# Mutations in a nanobody modelled against a Solanum RNase H family protein

The target is an RNase H family protein from Solanum, possibly a single domain of it.

Target sequence: MEVMKNFTESQDKRIGSSIEKMGDRDRSDVRGQVYSILESPVFELYTTEQRIKAAMILCKDDKKMELFLRMGEHDRQTMMWMAVHDKL

Starting nanobody, numbered sequentially along the chain: QVQLQESGGGLVQAGGSLRLSCAASGNISRIEIMGWYRQAPGKEREFVASITRDGSTDYADSVKGRFTISRDNAKNTVYLQMNSLKPEDTAVYYCAVLVLNEDYGISVDHYWGQGTQVTVSS

Predicted complex (target, then binder):
């Protein structure tokens, strides 16, 4: 697929930089990365229901996904809380 | 800034019970989630249980039905009632909290305690 081939190497660590131009398969990969982060140890204090809610909110909005993936781990804690409590 | 003090650990025979406590102190406006992790020698730290401010709980599968988490919001204290203890529950137990600060916008921070030893003999 031409989209995957053209940008995999230059922006894998900057996942959000190309979200606005992505096709369905690449967007699915970005959503998988969001889920993986939400299952990490820093978020285990949240309930399963809270983690699922945050995933739904983050993954339905490409800009929110981009921000979440680009921000550092400390800021992700705040964004997670905002997602869970409908502050996004 | 925020200090966590665990207590209630010790040595107990298999099948026995212990109750852990963790009190949070310092400049605390609101604690959203309180919980417990544990780490056995030579193993990764693992999640045990958490409780939200409104009382919703989550437990690791290995402790469900044996451990009960609770909190006292007025005292900023979380408890872990551990029943039917097994030798595999032997670990250092760490308190953890997620603190909300709203002074200059929303900020959420994670704090860890120093740990308390639980040893379950067979």
């Amino acid at each position: 697929m031409e989209v995957m081939k053209n940008f995999t190497e230059s922006q894998d660590k900057r996942i959000g930089s190309s979200i606005e131009k992505m096709g369905d398969r690449d967007r699915s990969d970005v959503r998988g990365q969001v889920y993986s982060i939400l299952e990490s140890p820093v978020f285990e204090l949240y309930t399963t229901e809270q983690r699922i809610k945050a995933a739904m909110i983050l993954c339905k909005d490409d800009k929110k996904m981009e921000l979440f993936l680009r921000m550092g781990e400390h800021d992700r804690q705040t964004m997670m809380w905002m997602a869970v409590h409908d502050k996004l | 800034q925020v200090q966590l003090q665990e207590s209630g650990g010790g040595l107990v025979q298999a099948g026995g019970s212990l109750r852990l406590s963790c009190a949070a102190s310092g400049n605390i406006s609101r604690i959203e989630i309180m919980g417990w992790y544990r780490q056995a020698p030579g193993k990764e730290r693992e999640f045990v249980a958490s409780i939200t401010r409104d009382g919703s709980t989550d437990y690791a599968d290995s402790v469900k039905g044996r451990f009960t988490i609770s909190r006292d919001n007025a005292k900023n204290t979380v408890y872990l009632q551990m029943n039917s203890l097994k030798p595999e529950d032997t670990a250092v137990y760490y308190c953890a909290v997620l603190v909300l600060n709203e002074d200059y916008g929303i900020s959420v921070d994670h704090y860890w305690g120093q740990g308390t030893q639980v040893t379950v003999s067979s």

All structures and effects on binding described here are computed rather than measured.

## 1. Gly35 to Lys, Ser50 to Pro and Glu102 to Asp

In the starting nanobody, the first working design, Gly35 in CDR1 grazes target Leu45. Ser50 in CDR2 packs against that leucine and hydrogen-bonds to its backbone, while Glu102 in CDR3 has no stable partner. With all three mutations, modelled binding drops sharply, and the candidate is discarded. No reliable pose emerges. Proline lacks serine's hydroxyl and lysine may crowd the leucine, but their effects cannot be separated.

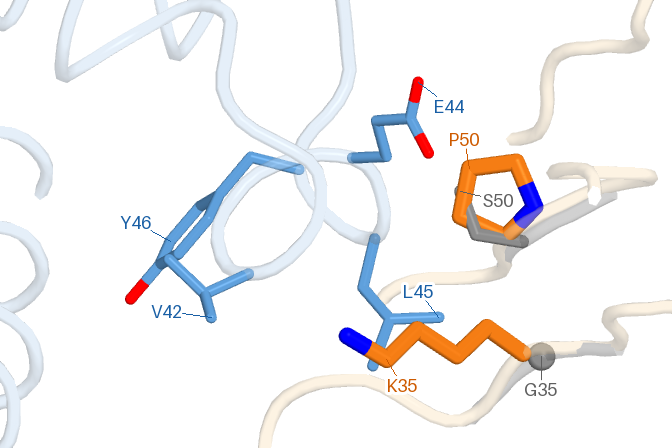
Ser50 to Pro and Gly35 to Lys, overlaid on the earlier pose near target Glu44, Leu45 and Tyr46, with old side chains gray, new ones orange and target residues blue. Here and below, any dashes link polar atoms that lie close in one sampled model; the discussion ignores those that don't recur across predictions.

## 2. Ser50 to Met, Leu98 to Tyr and Asp109 to Arg

Ser50 bonds to the backbone of target Leu45. In CDR3, Leu98 rests against target Tyr46 and Asp109 hydrogen-bonds to target His74. The candidate is predicted to engage the target less tightly than the working design and is set aside. Its placement is uncertain; each mutation enlarges a contacting residue, so crowding is plausible.

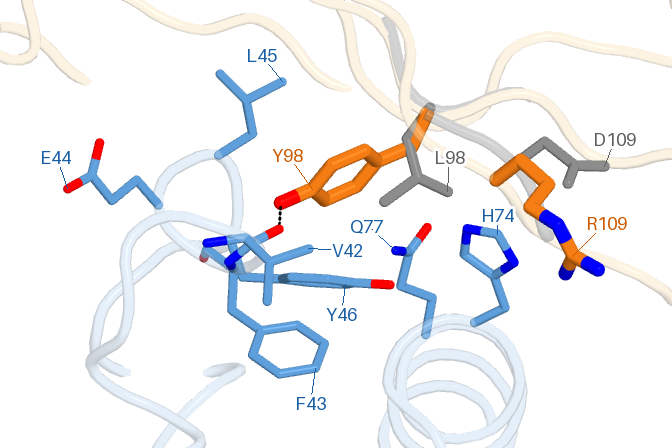
Leu98 to Tyr and Asp109 to Arg, with target Leu45, Tyr46, His74 and Gln77.

## 3. Ile33 to Leu

Ile33 in CDR1 packs against target Leu45 and Tyr46. Predicted affinity roughly matches that of the working design, which is retained. Leucine reaches the same two residues, suggesting that this hydrophobic patch accepts either branching pattern.

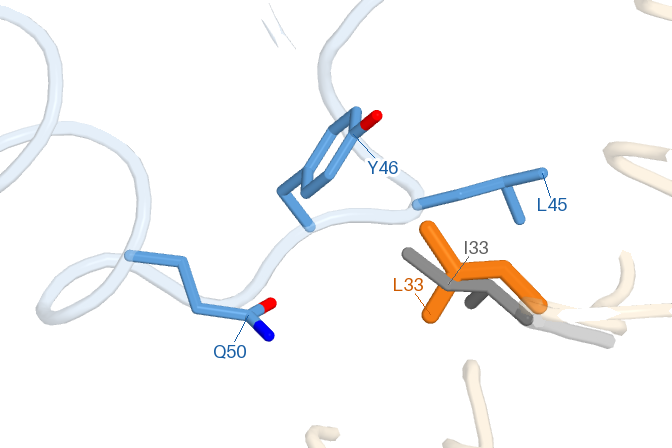
Ile33 to Leu, with target Leu45, Tyr46 and Gln50.

## 4. Leu98 to Gly and Ser107 to Phe

Leu98 lies against target Tyr46, while Ser107, also in CDR3, only brushes target Thr78. Binding falls steeply in the model, and neither mutation is kept. The complex has no dependable pose. Glycine may leave a cavity beside the tyrosine, or phenylalanine may be too bulky near the target helix.

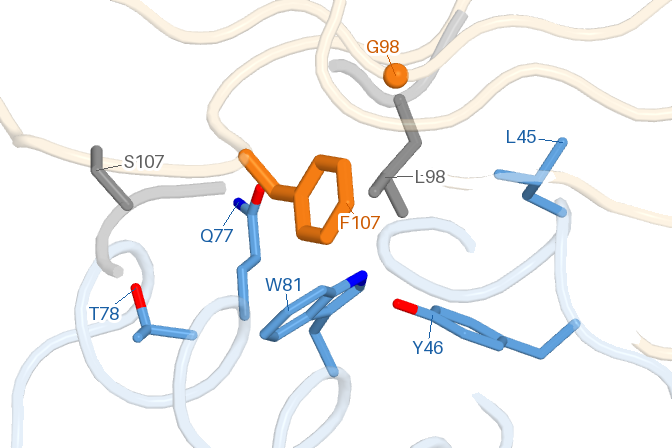
Leu98 to Gly and Ser107 to Phe, with target Tyr46, Thr78 and Trp81.

## 5. Val108 to Ser

Val108 in CDR3 sits against Gln77, Thr78 and Trp81 on a target helix, and its backbone hydrogen-bonds to Thr78. The nanobody bearing serine is expected to bind less tightly, so valine stays. Although the new contacts cannot be established, a small polar side chain probably covers this surface poorly.

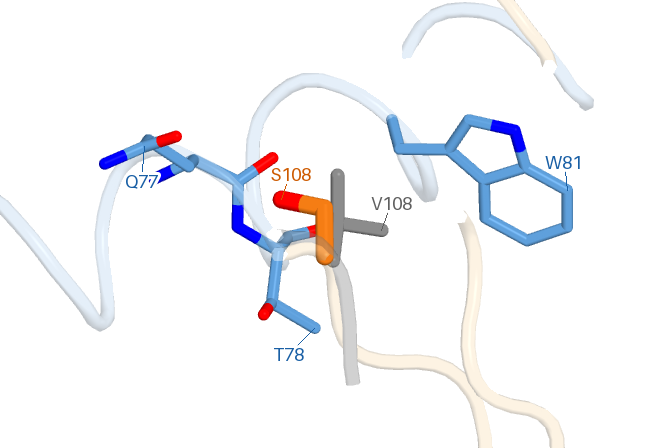
Val108 to Ser, overlaid on the earlier pose, with target Gln77, Thr78 and Trp81.

## 6. Thr52 to Ile and Ser107 to Gly

Thr52 in CDR2 lightly touches target Thr47 and Gln50, as Ser107 does target Thr78. Computed affinity decreases greatly, and the candidate is dropped. No convincing pose is found, and the faint original contacts do not explain so large a loss. Isoleucine may suit its polar neighbours badly, or glycine may loosen CDR3.

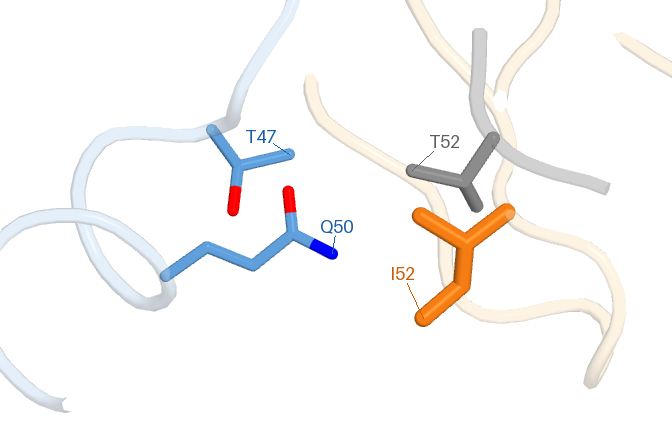
Thr52 to Ile, with target Thr47 and Gln50.

## 7. Leu98 to Arg

This candidate changes only Leu98, which packs against target Tyr46. Predicted binding drops sharply, and leucine is retained. The nanobody cannot be placed with confidence. A long, charged side chain is probably costly to bury where a compact hydrophobic one meets the aromatic ring.

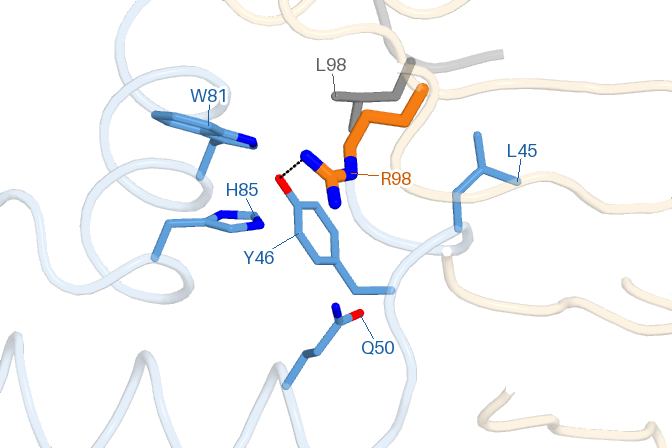
Leu98 to Arg, with target Leu45, Tyr46 and Trp81.

## 8. Arg30 to Ser and Thr52 to Gln

Arg30 in CDR1 skims target Trp81, and Thr52 skims target Thr47 and Gln50. In the model, this candidate engages the target more tightly and becomes the working design. Ser30 has no lasting contact, but Gln52 hydrogen-bonds to target Gln50. Elsewhere, nanobody His110 gains packing against target Val42, while nanobody Asp58 loses its bond to the backbone of target Thr48. Glutamine's longer reach is a plausible cause of the gain, though removing the arginine may also contribute.

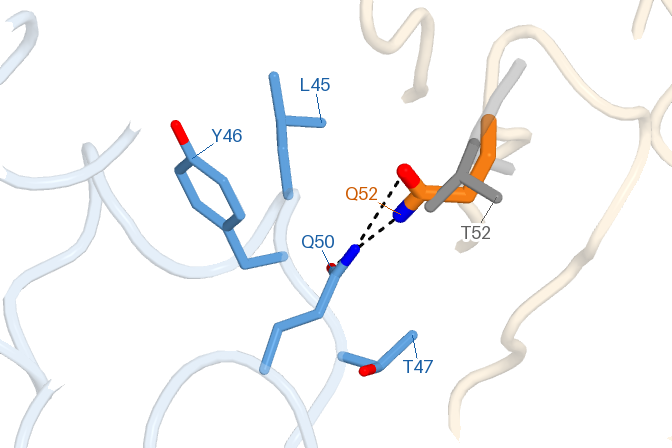
Thr52 to Gln, with target Tyr46, Thr47 and Gln50.

## 9. Gly35 to Pro, Asp58 to Glu and Val108 to Leu

Gly35 grazes target Leu45, Asp58 in CDR2 packs against target Thr47, and Val108 meets target Gln77, Thr78 and Trp81. Predicted affinity falls far below that of the working design, which stands. Pro35 packs against Leu45, but Glu58 scarcely reaches Thr47, and Leu108 loses both the packing and the backbone bond to Thr78. The hydrogen bonds from nanobody Ser50 and Asp109 also disappear. Nanobody Arg45 and Trp112 now engage target Glu44, suggesting a shifted pose whose new contacts do not repay the losses.

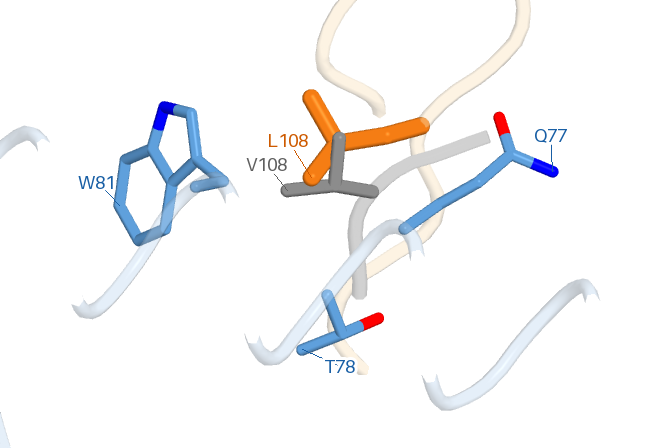
Val108 to Leu, with target Gln77, Thr78 and Trp81.

## 10. Arg53 to Lys

Arg53 in CDR2 has no persistent contact with the target. Modelled binding holds about steady, and the working design is unchanged. Lysine likewise finds no partner, so exchanging one positive side chain for another probably matters little here.

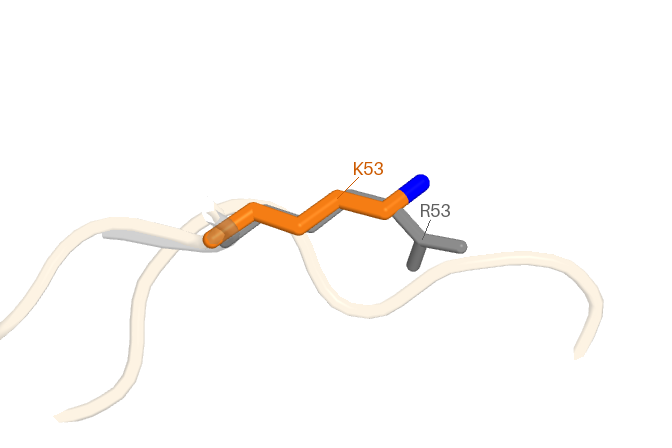
Arg53 to Lys, with no target residue close enough to be drawn.

## 11. Gln52 to Asn, Ile106 to Leu and Val108 to Thr

Gln52 bonds to target Gln50, while Ile106 in CDR3 and Val108 both lean on target Trp81. The candidate is predicted to bind far less tightly and is rejected. It yields no trustworthy pose. The mutations look conservative, yet asparagine shortens the reach, leucine moves a branch and threonine puts a hydroxyl into a packed site; any could be responsible.

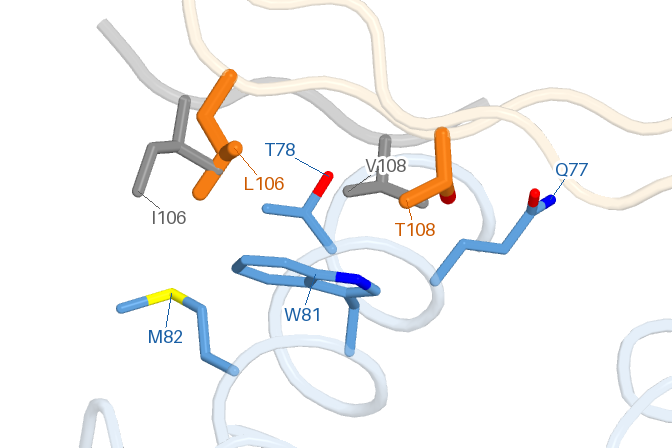
Val108 to Thr and Ile106 to Leu, with target Gln77, Thr78, Trp81 and Met82.

## 12. Gln52 to Glu

Gln52 hydrogen-bonds to target Gln50. With glutamate, computed affinity decreases markedly, so glutamine stays. The pose is unresolved, but the two side chains are nearly the same size, which points to chemistry: glutamate cannot donate a hydrogen bond, and its charge may be unfavorable in this site.

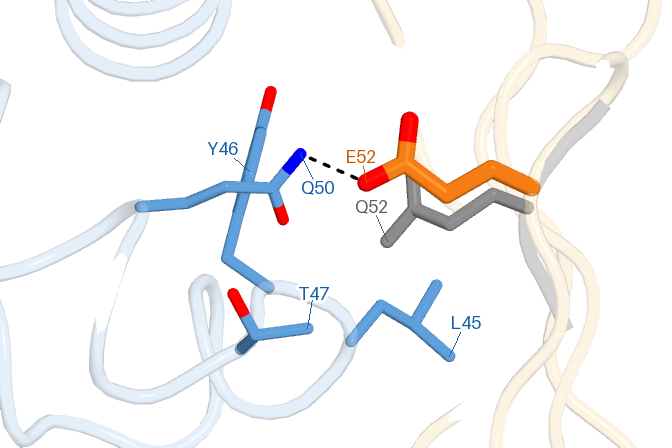
Gln52 to Glu, with target Tyr46, Thr47 and Gln50.

## 13. Val108 to Ser, alongside Ser30 and Gln52

In the current working design, Val108 still contacts target Gln77, Thr78 and Trp81. Binding drops steeply in the prediction, and serine is again discarded. No reliable pose forms. The bond at nanobody Gln52 apparently cannot compensate for losing valine's hydrophobic packing.

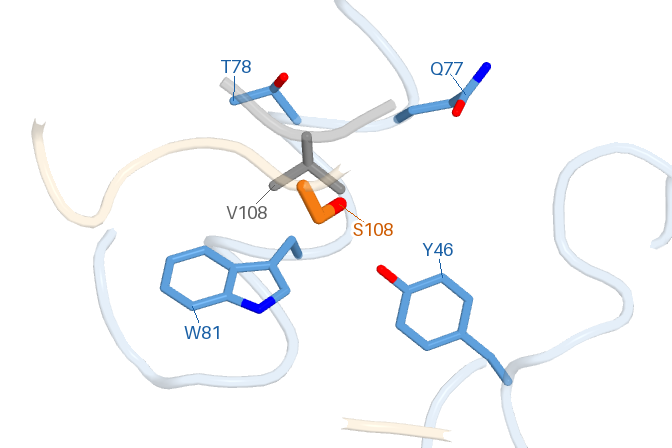
Val108 to Ser, with target Tyr46, Gln77, Thr78 and Trp81.

## 14. His110 to Leu

His110 in CDR3 packs against target Val42 and Leu45, and its backbone bonds to target Gln77. The nanobody bearing leucine is expected to engage the target more tightly and becomes the working design. Leu110 keeps only the Val42 contact, so the contacts alone do not explain the gain. A nonpolar side chain may simply be easier to bury beside valine.

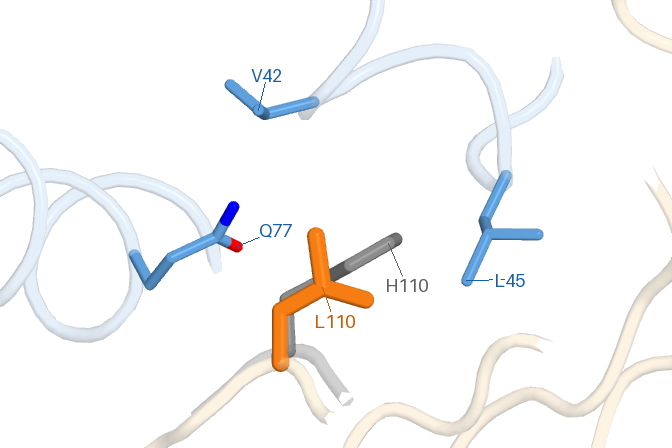
His110 to Leu, with target Val42, Leu45 and Gln77.

## 15. Asp58 to Asn, Ser107 to Gly and Asp109 to Tyr

Asp58 now only brushes target Tyr46 and Thr47, and Ser107 target His74 and Thr78. Asp109 packs against and hydrogen-bonds to His74. Predicted affinity is about level with the working design, and the mutations are not adopted. Asn58 bonds to the backbone of target Glu44 and Tyr46 and packs against Thr47. Gly107 still grazes Thr78, while Tyr109 keeps the His74 packing without the bond. Gains and losses may cancel. Glycine's tolerance here also hints that Ile52 was the greater liability in candidate 6, although the backgrounds differ.

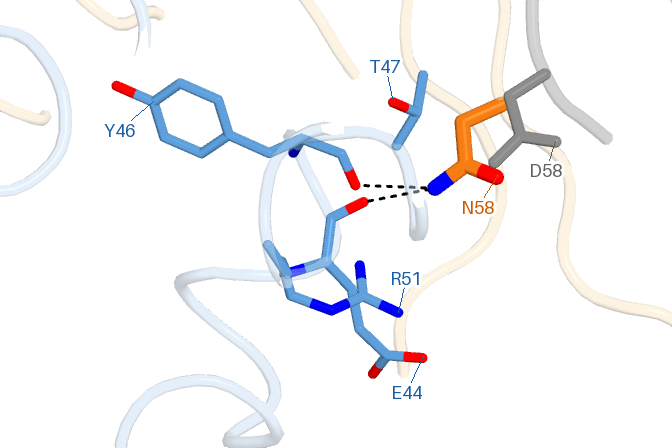
Asp58 to Asn, with target Glu44, Tyr46, Thr47 and Arg51.

## 16. Gly55 to Leu, Ser56 to Ile and Asp58 to Asn

In CDR2, Gly55 and Ser56 have no stable target contacts, and Asp58 lightly touches target Tyr46 and Thr47. Modelled binding rises, and all three mutations enter the working design. Leu55 finds no partner, Ile56 grazes Thr47, and Asn58 again bonds to the backbone of target Glu44 and Tyr46. Nanobody Leu98 gains packing against target Gln77, while framework Tyr37 loses its packing against Glu44 and a bond to the Leu45 backbone. Unlike aspartate, asparagine can donate hydrogen bonds to backbone carbonyls, which may help, but no candidate isolates it.

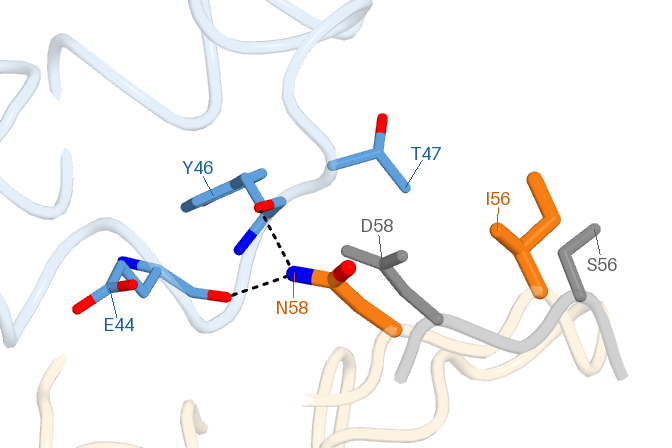
Asp58 to Asn and Ser56 to Ile, with target Glu44, Tyr46 and Thr47.

## The resulting design and its interface

Candidate 16 is the best overall, with a confidently modelled interface and predicted binding far stronger than at the start. It carries Ser30, Gln52, Leu55, Ile56, Asn58 and Leu110.

Final sequence: QVQLQESGGGLVQAGGSLRLSCAASGNISSIEIMGWYRQAPGKEREFVASIQRDLITNYADSVKGRFTISRDNAKNTVYLQMNSLKPEDTAVYYCAVLVLNEDYGISVDLYWGQGTQVTVSS

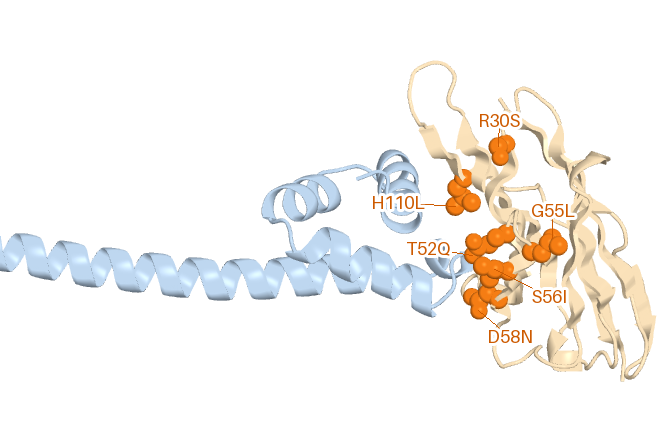
The final complex, with the target pale blue, the nanobody pale orange and side chains that differ from the start as orange spheres.

The predictions favor hydrophobic coverage of two target patches. Around target Val42, Leu45 and Tyr46, they favor medium aliphatic side chains: isoleucine or leucine at nanobody position 33, and leucine at 98 and 110, with framework Tyr37 and Phe47 packing nearby. On the helix bearing target Thr78 and Trp81, they favor valine at 108, accompanied by Leu100, Ile106 and Glu32, which hydrogen-bonds to the tryptophan.

Between and beside these patches, the favored design uses neutral polar groups: nanobody Ser50 and Asn58 for the target backbone from Glu44 to Tyr46, and Gln52 for target Gln50. Nanobody Asp109 bonds to target His74, but appears more replaceable.

The clearest mutations to avoid, each tested alone, are arginine at nanobody position 98, glutamate at 52 and serine at 108. Replacing Gly35 or Ser50 also looks unfavorable in the predictions, although those mutations were tested only in combination.